An arginine projected from a helix at the binding site, with an aspartate as its next neighbour and a hydrophobic patch close by. The target was a NIF system FeS cluster assembly NifU C-terminal domain-containing protein, and the binder was an antibody Fv. All structures and binding effects described here were computed, not measured.

Target sequence: MHEQVQEALNKLRPFLLRDGGDVELVEVNDGIVRLRLLGACGSCPSSMITLKAGIERALVSAVPGVREIEQIV

Starting design, numbered sequentially along each chain: VH: QVQLVQSGAEVKKPGSSVKVSCKASGYTFTDYRISWVRQAPGQGLEYLGIIRPNIGSANYNEKFKGRVTITADKSTSTAYMELSSLRSEDTAVYYCAREPRFPWSEDQGMDVWGQGTMVTVSS VL: DVVMTQSPLSLPVTLGQPASISCRSSQSFVDKNDDALFYWFQQRPGQSPRRLIYKVSDRDSGVPDRFSGSGSGTDFTLKISRVEAEDVGVYYCMQIHGTTETFGQGTKLEIK

Predicted structure:
């Protein structure tokens, strides 16, 4: 599952990089994906909430068994 | 209805500056980027740069870095492109275009274009 | 510097016949799945450009299904299955790479 999640995140990274941000996969455990949002992604709380929801939707759709994401600081 | 409306045509002398406006309506201005593209008479499209209005961050085509400045005013939903030290080869139609961003879209290409602003540089 | 090279630059076509436009990038901007941030635009005479195709092959809203995009790596193609009078104009490919965007030189489609 970790590799499948990493591959799905890699498809999203160009979009994040263009906005001055990035994402780092920390771990995948029991369908919970723990990740760190980097750069400009953390500069606006309301933008981060919308971004987290978008990433979660993309991962749940792309990787069987993913249930949710958890942001790590 | 999503719309980008640009300021009117301008005639400028070499060495001066021009500032073109692009007023957005029909969508949340701060959720999208605005890019700028020009087209010299009978020629193709040339990318100038882009701005993310929510944070004011702009990036430029290296060819124009130092002469072009792109800004945005969130309160009026308006983006601006200023080109300085004008030359006759800067004569062109200047377009603004809206670019989608994640997570509202998985693409980033110019989906809506302004009507264009003719800038003529002549002595 | 990235260069996008279109072929042909001039494309006279008979109404109802197919048309094909090629675009080659001087560099491959491979995402993790070989998809490119690659686009096609149409500019009708006297009008602003209009997006036709995004993500190599996805048609924009309101674009007729006679338009199709394909390709990967450095080679991309726009096809029109049956050319209509309203298709007259200039077609541009464009690729996004980092914070910049590069257009092809354009292909002028005309009716014979």
């Amino acid at each position: 599952m970790h590799e499948q999640v990493q591959e799905a995140l890699n498809k999203l990274r160009p979009f994040l990089l263009r906005d001055g941000g990035d994402v780092e996969l920390v771990e995948v455990n029991d369908g919970i994906v723990r990740l760190r949002l980097l750069g400009a992604c953390g500069s606006c709380p309301s933008s981060m909430i919308t971004l987290k929801a978008g990433i979660e939707r993309a991962l749940v759709s792309a990787v069987p068994g993913v249930r949710e994401i958890e942001q790590i600081v | 209805q999503v719309q980008l409306v640009q300021s009117g045509a301008e005639v400028k002398k070499p060495g001066s500056s021009v500032k073109v406006s692009c007023k957005a309506s029909g969508y949340t201005f701060t959720d999208y980027r605005i890019s700028w593209v020009r087209q010299a008479p009978g020629q193709g499209l040339e990318y100038l740069g882009i701005i993310r209005p929510n944070i004011g961050s702009a990036n430029y085509n290296e060819k124009f870095k130092g002469r072009v400045t792109i800004t945005a005013d969130k309160s009026t939903s308006t983006a601006y492109m200023e080109l300085s030290s004008l030359r006759s080869e800067d004569t062109a139609v200047y377009y603004c275009a809206r670019e989608p961003r994640f997570p509202w879209s998985e693409d980033q290409g110019m989906d809506v274009w302004g009507q264009g602003t003719m800038v003529t540089v002549s002595s | 510097d990235v260069v996008m090279t279109q072929s042909p630059l001039s494309l006279p076509v008979t109404l109802g016949q197919p048309a094909s436009i090629s675009c080659r990038s001087s560099q491959s901007f491979v995402d993790k799945n070989d998809d490119a941030l690659f686009y096609w635009f149409q500019q009708r005479p006297g009008q602003s450009p209009r997006r036709l195709i995004y993500k190599v092959s996805d048609r924009d809203s309101g674009v007729p299904d006679r338009f199709s995009g394909s390709g990967s790596g450095t080679d991309f193609t726009l096809k029109i299955s049956r050319v209509e009078a309203e298709d007259v104009g200039v077609y541009y490919c464009m690729q996004i790479h980092g914070t910049t965007e590069t257009f092809g030189q354009g292909t002028k489609l005309e009716i014979k």

That arginine, target R18, initially formed salt bridges with heavy-chain E99 and light-chain E101. Target D19 paired with heavy-chain R33 and R101, while heavy-chain F102 lay against target L12, F15, L16, L51, G54 and I55. Each trial was compared with the working design, the best variant up to that point, and only improvements were carried forward.

Trial 1 introduced heavy-chain F102V/P103V in CDR-H3, and predicted binding was weaker. F102 had covered the hydrophobic patch, and P103 had rested on target T50 and L51. The variant could not be placed reliably. Shorter reach at 102 or lost rigidity at 103 may have been responsible, but the effects were not separated.

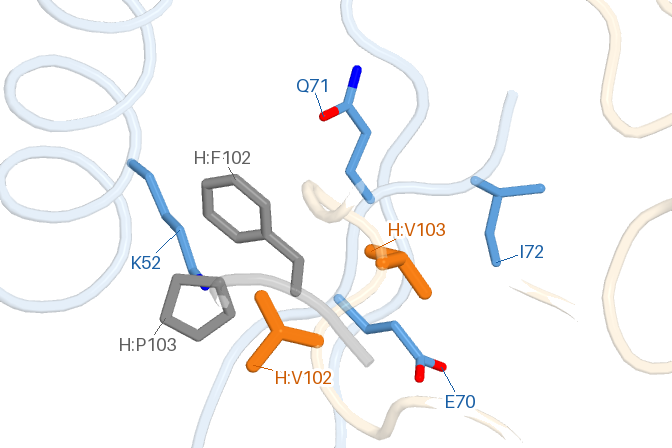
Heavy-chain F102V/P103V near target K52, E70, Q71 and I72, with the old binder overlaid on the new pose, old side chains gray, new ones orange and target residues blue. Dashes in these pictures mark polar contacts in a single prediction; some don't hold up in repeat predictions, and the text doesn't count them.

In trial 2, heavy-chain R33H in CDR-H1 lowered predicted affinity. The arginine had formed a salt bridge with target D19 and touched target R18 despite their like charges. Histidine would ease that repulsion, but it gave no dependable binding geometry and perhaps offered too little in place of the bridge.

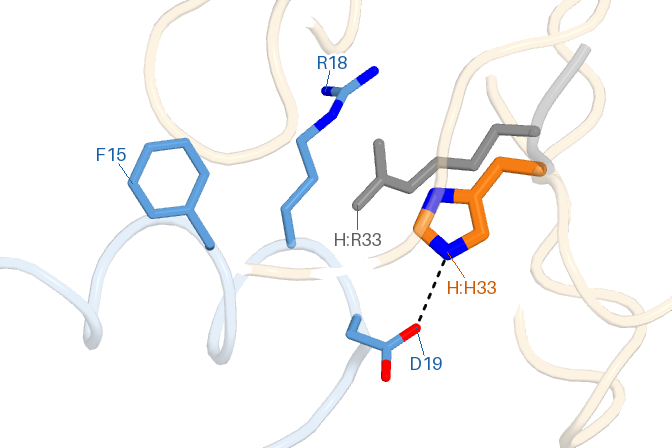
Heavy-chain R33H with target F15, R18 and D19.

Trial 3 combined heavy-chain R101Y with light-chain G98D, and predicted affinity fell. R101 in CDR-H3 had paired with target D19, and the backbone of G98 in CDR-L3 had hydrogen-bonded to target R18. The new pose was uncertain. Either the lost charge pair or a side chain in place of glycine could have been costly.

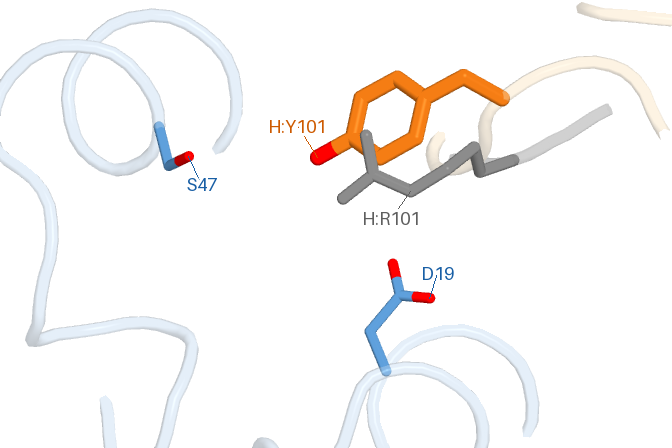
Heavy-chain R101Y with target D19 and S47.

With light-chain E101A in trial 4, predicted binding was stronger. This CDR-L3 position gave up its salt bridge and now only grazed target R18, which gained a hydrogen bond to the backbone of light-chain T100. Heavy-chain R52 lost its hydrogen bond to the target D19 backbone, and heavy-chain F102 lost contact with target L16. The smaller residue may have let the loop settle around R18, although the contacts did not fully explain the net gain. The mutation entered the working design.

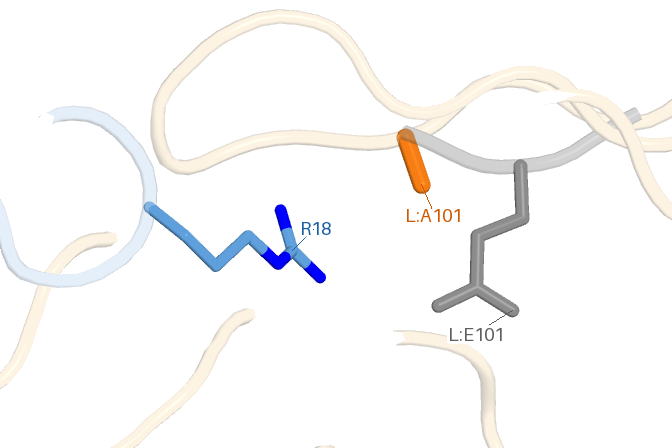
Light-chain E101A with target R18.

Trial 5 tested heavy-chain E99A in CDR-H3, and predicted affinity fell sharply. The mutation removed the remaining salt bridge to target R18, and no credible complex emerged. The contrast with light-chain E101A suggested that R18 still needed an acidic partner, plausibly because enclosing an uncompensated charge is expensive.

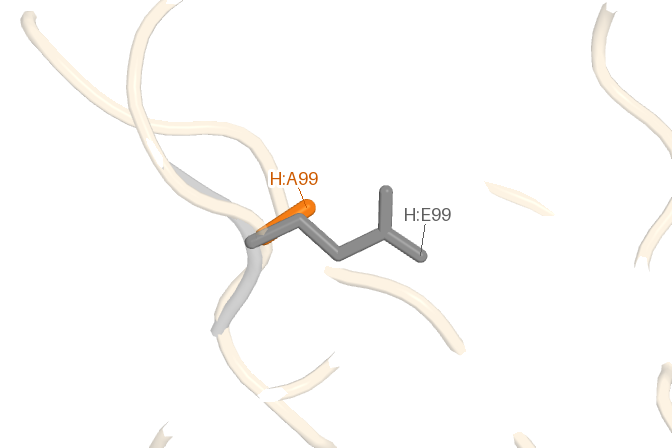
Heavy-chain E99A, with the old binder overlaid on the new pose and no target residue near enough to draw.

Heavy-chain R33N/Q108Y, in trial 6, made predicted binding much weaker. R33 had paired with target D19, while Q108 in CDR-H3 had lain against target F15 and R18. The variant had no well-defined pose. A bulky tyrosine may have crowded that space, but its effect could not be distinguished from that of the mutation at 33.

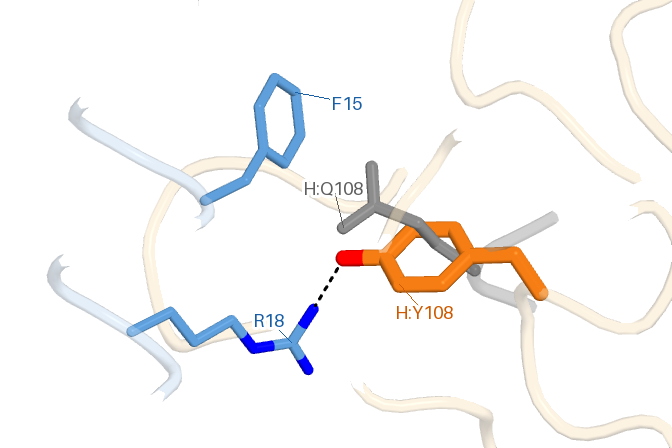
Heavy-chain Q108Y with target F15 and R18, the old binder overlaid on the new pose.

In trial 7, light-chain G98L gave lower predicted affinity. Glycine had bonded to target R18 through its backbone, and the leucine variant could not be positioned with confidence. Together with the earlier aspartate variant, this suggested that the loop had little room for a side chain here or relied on backbone angles that favor glycine.

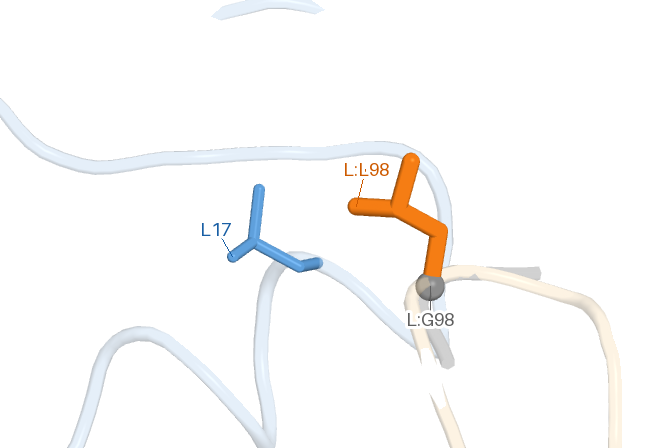
Light-chain G98L with target L17.

Trial 8 introduced light-chain T100Y in CDR-L3 and left predicted affinity essentially unchanged. Threonine and tyrosine both hydrogen-bonded to target R18 through the backbone, which probably explained the tolerance for a much larger side chain. The working design kept threonine.

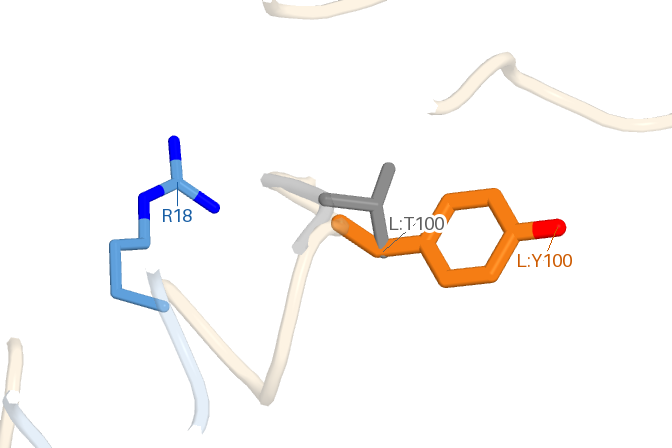
Light-chain T100Y with target R18.

For heavy-chain R52Y/Q108R in trial 9, predicted affinity was far lower. R52 in CDR-H2 had contacted target D19 and formed a salt bridge with it, and Q108 had touched target F15 and R18. No trustworthy new contacts could be assigned. The pair removed a positive charge beside the aspartate and added one beside the arginine, and either change could have been unfavorable.

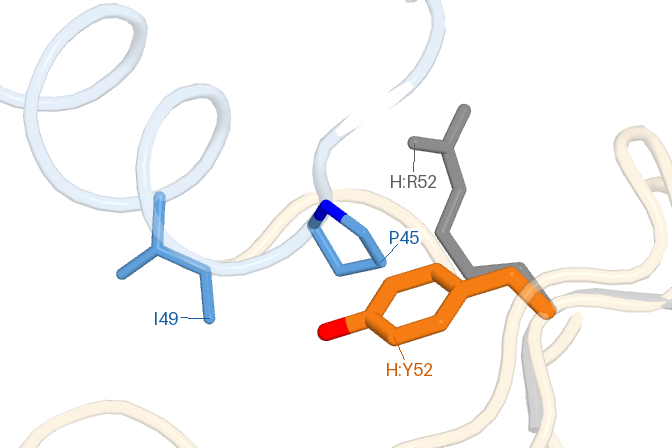
Heavy-chain R52Y with target P45 and I49, the old binder overlaid on the new pose.

Trial 10 reversed a charge with heavy-chain E99K, and predicted binding was far weaker. Lysine could not replace the glutamate's salt bridge to target R18 and would be expected to repel that residue. As with alanine, the binding mode was unresolved, supporting the inference that this position needed a negative charge.

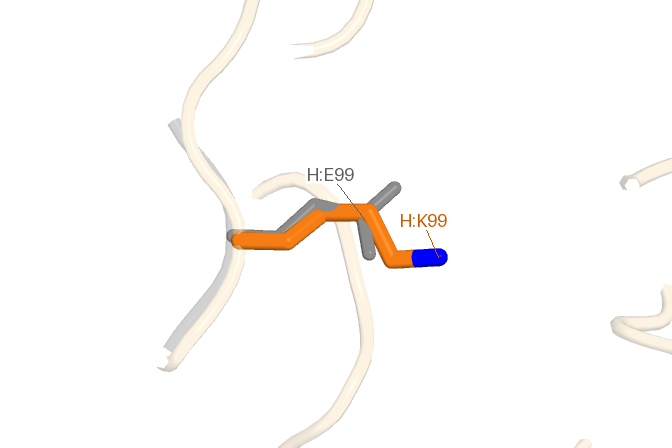
Heavy-chain E99K, with the old binder overlaid on the new pose and no target residue within drawing range.

In trial 11, heavy-chain P103S/Q108G weakened predicted binding. In the working design, P103 had rested on target T50 and G54, and Q108 on target F15 and R18. The variant's placement was doubtful. Both mutations could have reduced packing and loosened CDR-H3, so neither could be singled out.

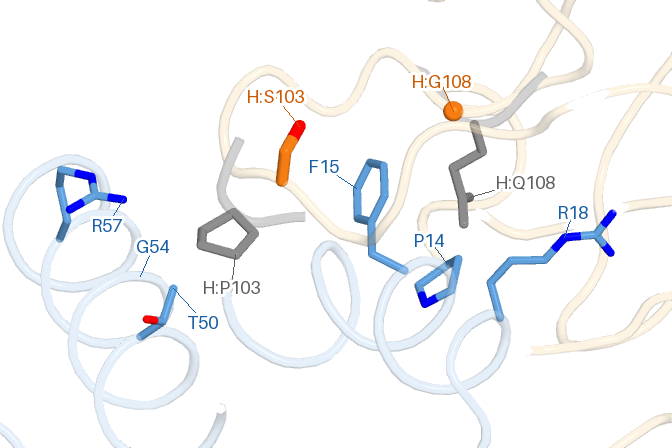
Heavy-chain P103S/Q108G with target P14, F15, R18, T50, G54 and R57.

Trial 12 introduced heavy-chain R33N/I55W, and predicted affinity rose. N33 hydrogen-bonded to target D19 in place of the salt bridge, without putting a positive charge beside target R18. In CDR-H2, heavy-chain I55 had touched only target C44, whereas tryptophan spread over target A40, C41, C44 and S47 and hydrogen-bonded to D19. Target R18 lost its bond to the light-chain G98 backbone but gained hydrogen bonds with heavy-chain S35 and Y47 and contact with heavy-chain I50.

Reduced repulsion and broader packing may both have helped, although neither mutation was tested alone. R33N had also been present in trial 6, so its companion mutation evidently mattered. R33N/I55W joined light-chain E101A in the working design.

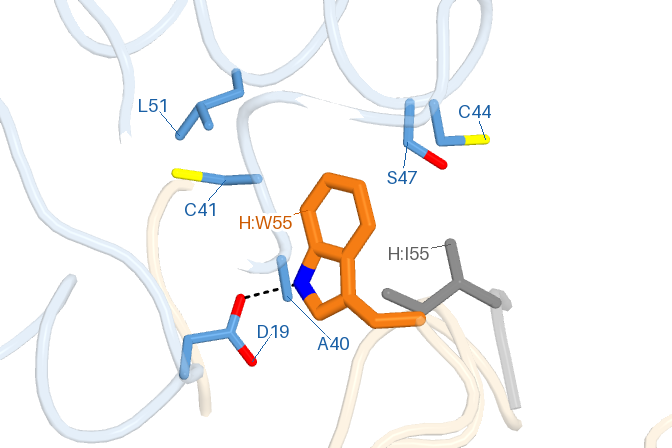
Heavy-chain I55W with target D19, A40, C41, C44, S47 and L51.

With heavy-chain R52G in trial 13, predicted affinity was lower. The arginine had hydrogen-bonded to the backbone of target R18 and D19 and lain against D19 and G20, whereas glycine scarcely reached D19. Heavy-chain W55 traded contacts with target A40 and S47 for packing against D19, G20 and G21, and heavy-chain S35 lost its bond to R18. The tryptophan appeared to shift toward the vacancy without making up for the arginine.

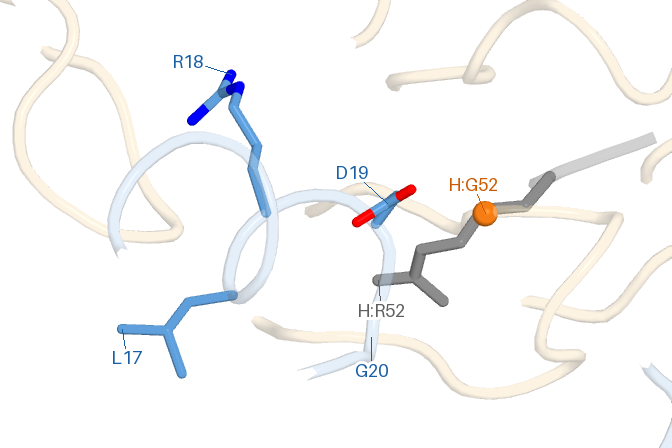
Heavy-chain R52G with target L17, R18, D19 and G20.

Trial 14 tested heavy-chain Q108V, which strengthened predicted binding. Valine kept the contacts with target F15 and R18 but gave up glutamine's hydrogen bond to the F15 backbone. The light-chain G98 backbone regained its bond to R18, while heavy-chain W55 lost contact with target C44. A compact nonpolar side chain seemed to suit this space, consistent with the poorer tyrosine, arginine and glycine variants, although each of those carried another mutation. Q108V was retained.

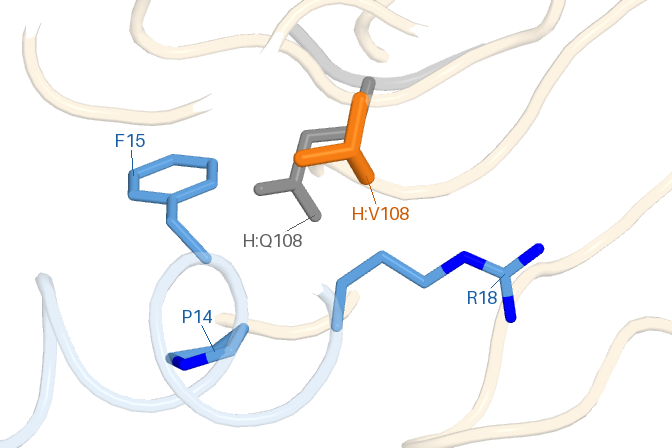
Heavy-chain Q108V with target P14, F15 and R18.

In trial 15, heavy-chain F102L caused a steep fall in predicted affinity. Phenylalanine had contacted target L12, F15, L16, L51, G54 and I55, whereas leucine only brushed T50 and L51. New contacts between heavy-chain W104 and target G54, and between heavy-chain W55 and the target D19 backbone, did not compensate. Hydrophobicity alone seemed insufficient, and the patch probably required the ring's reach and flat shape, in keeping with the valine variant of trial 1.

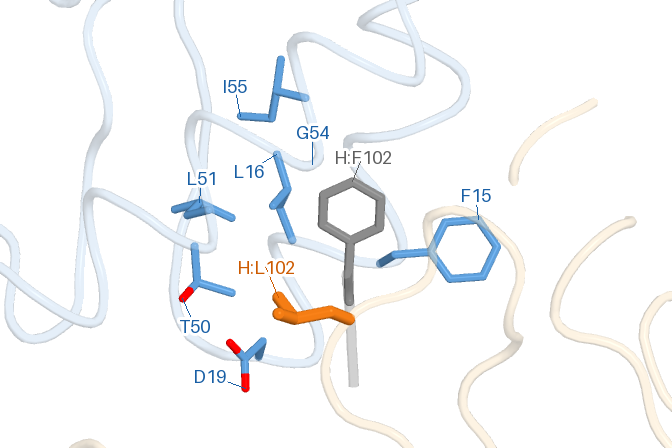
Heavy-chain F102L with target F15, L16, D19, T50, L51, G54 and I55.

The best design overall came from trial 14 and carried heavy-chain R33N/I55W/Q108V with light-chain E101A. Its predicted binding was much stronger than that of the starting design, and its interface was modelled with confidence.

Final design: VH: QVQLVQSGAEVKKPGSSVKVSCKASGYTFTDYNISWVRQAPGQGLEYLGIIRPNWGSANYNEKFKGRVTITADKSTSTAYMELSSLRSEDTAVYYCAREPRFPWSEDVGMDVWGQGTMVTVSS VL: DVVMTQSPLSLPVTLGQPASISCRSSQSFVDKNDDALFYWFQQRPGQSPRRLIYKVSDRDSGVPDRFSGSGSGTDFTLKISRVEAEDVGVYYCMQIHGTTATFGQGTKLEIK

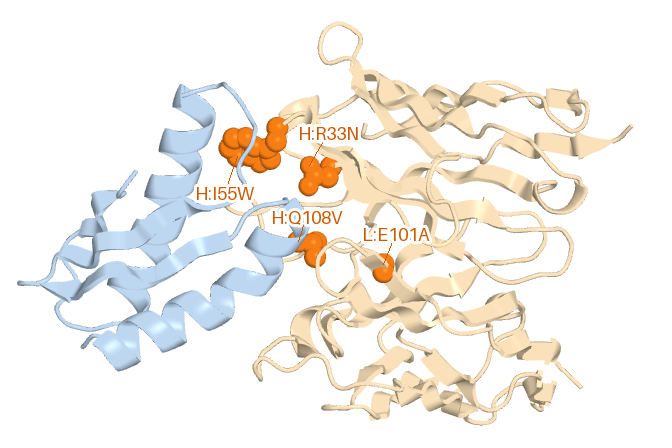
The whole final complex, with the target pale blue, the binder pale orange and side chains that differ from the start as orange spheres.

Taken together, the predictions favored a binder that surrounded target R18 with an acidic side chain at heavy-chain 99, hydroxyl groups at heavy-chain 35 and 47, and the backbone of light-chain 98 to 100. That loop fared best with glycine at 98 and alanine at 101, while 100 accepted threonine or tyrosine. Around target D19, the favored arrangement kept heavy-chain R52 and R101 and combined a neutral hydrogen-bonding residue at heavy-chain 33 with tryptophan at heavy-chain 55. The hydrophobic patch was best served by phenylalanine at heavy-chain 102, with proline beside it and a compact valine at heavy-chain 108. The predictions argued most clearly against removing or reversing the charge at heavy-chain 99 and replacing the ring at heavy-chain 102 with a smaller aliphatic group. They also disfavored truncating heavy-chain R52, enlarging light-chain G98 and, less certainly, placing a bulky or positive residue at heavy-chain 108.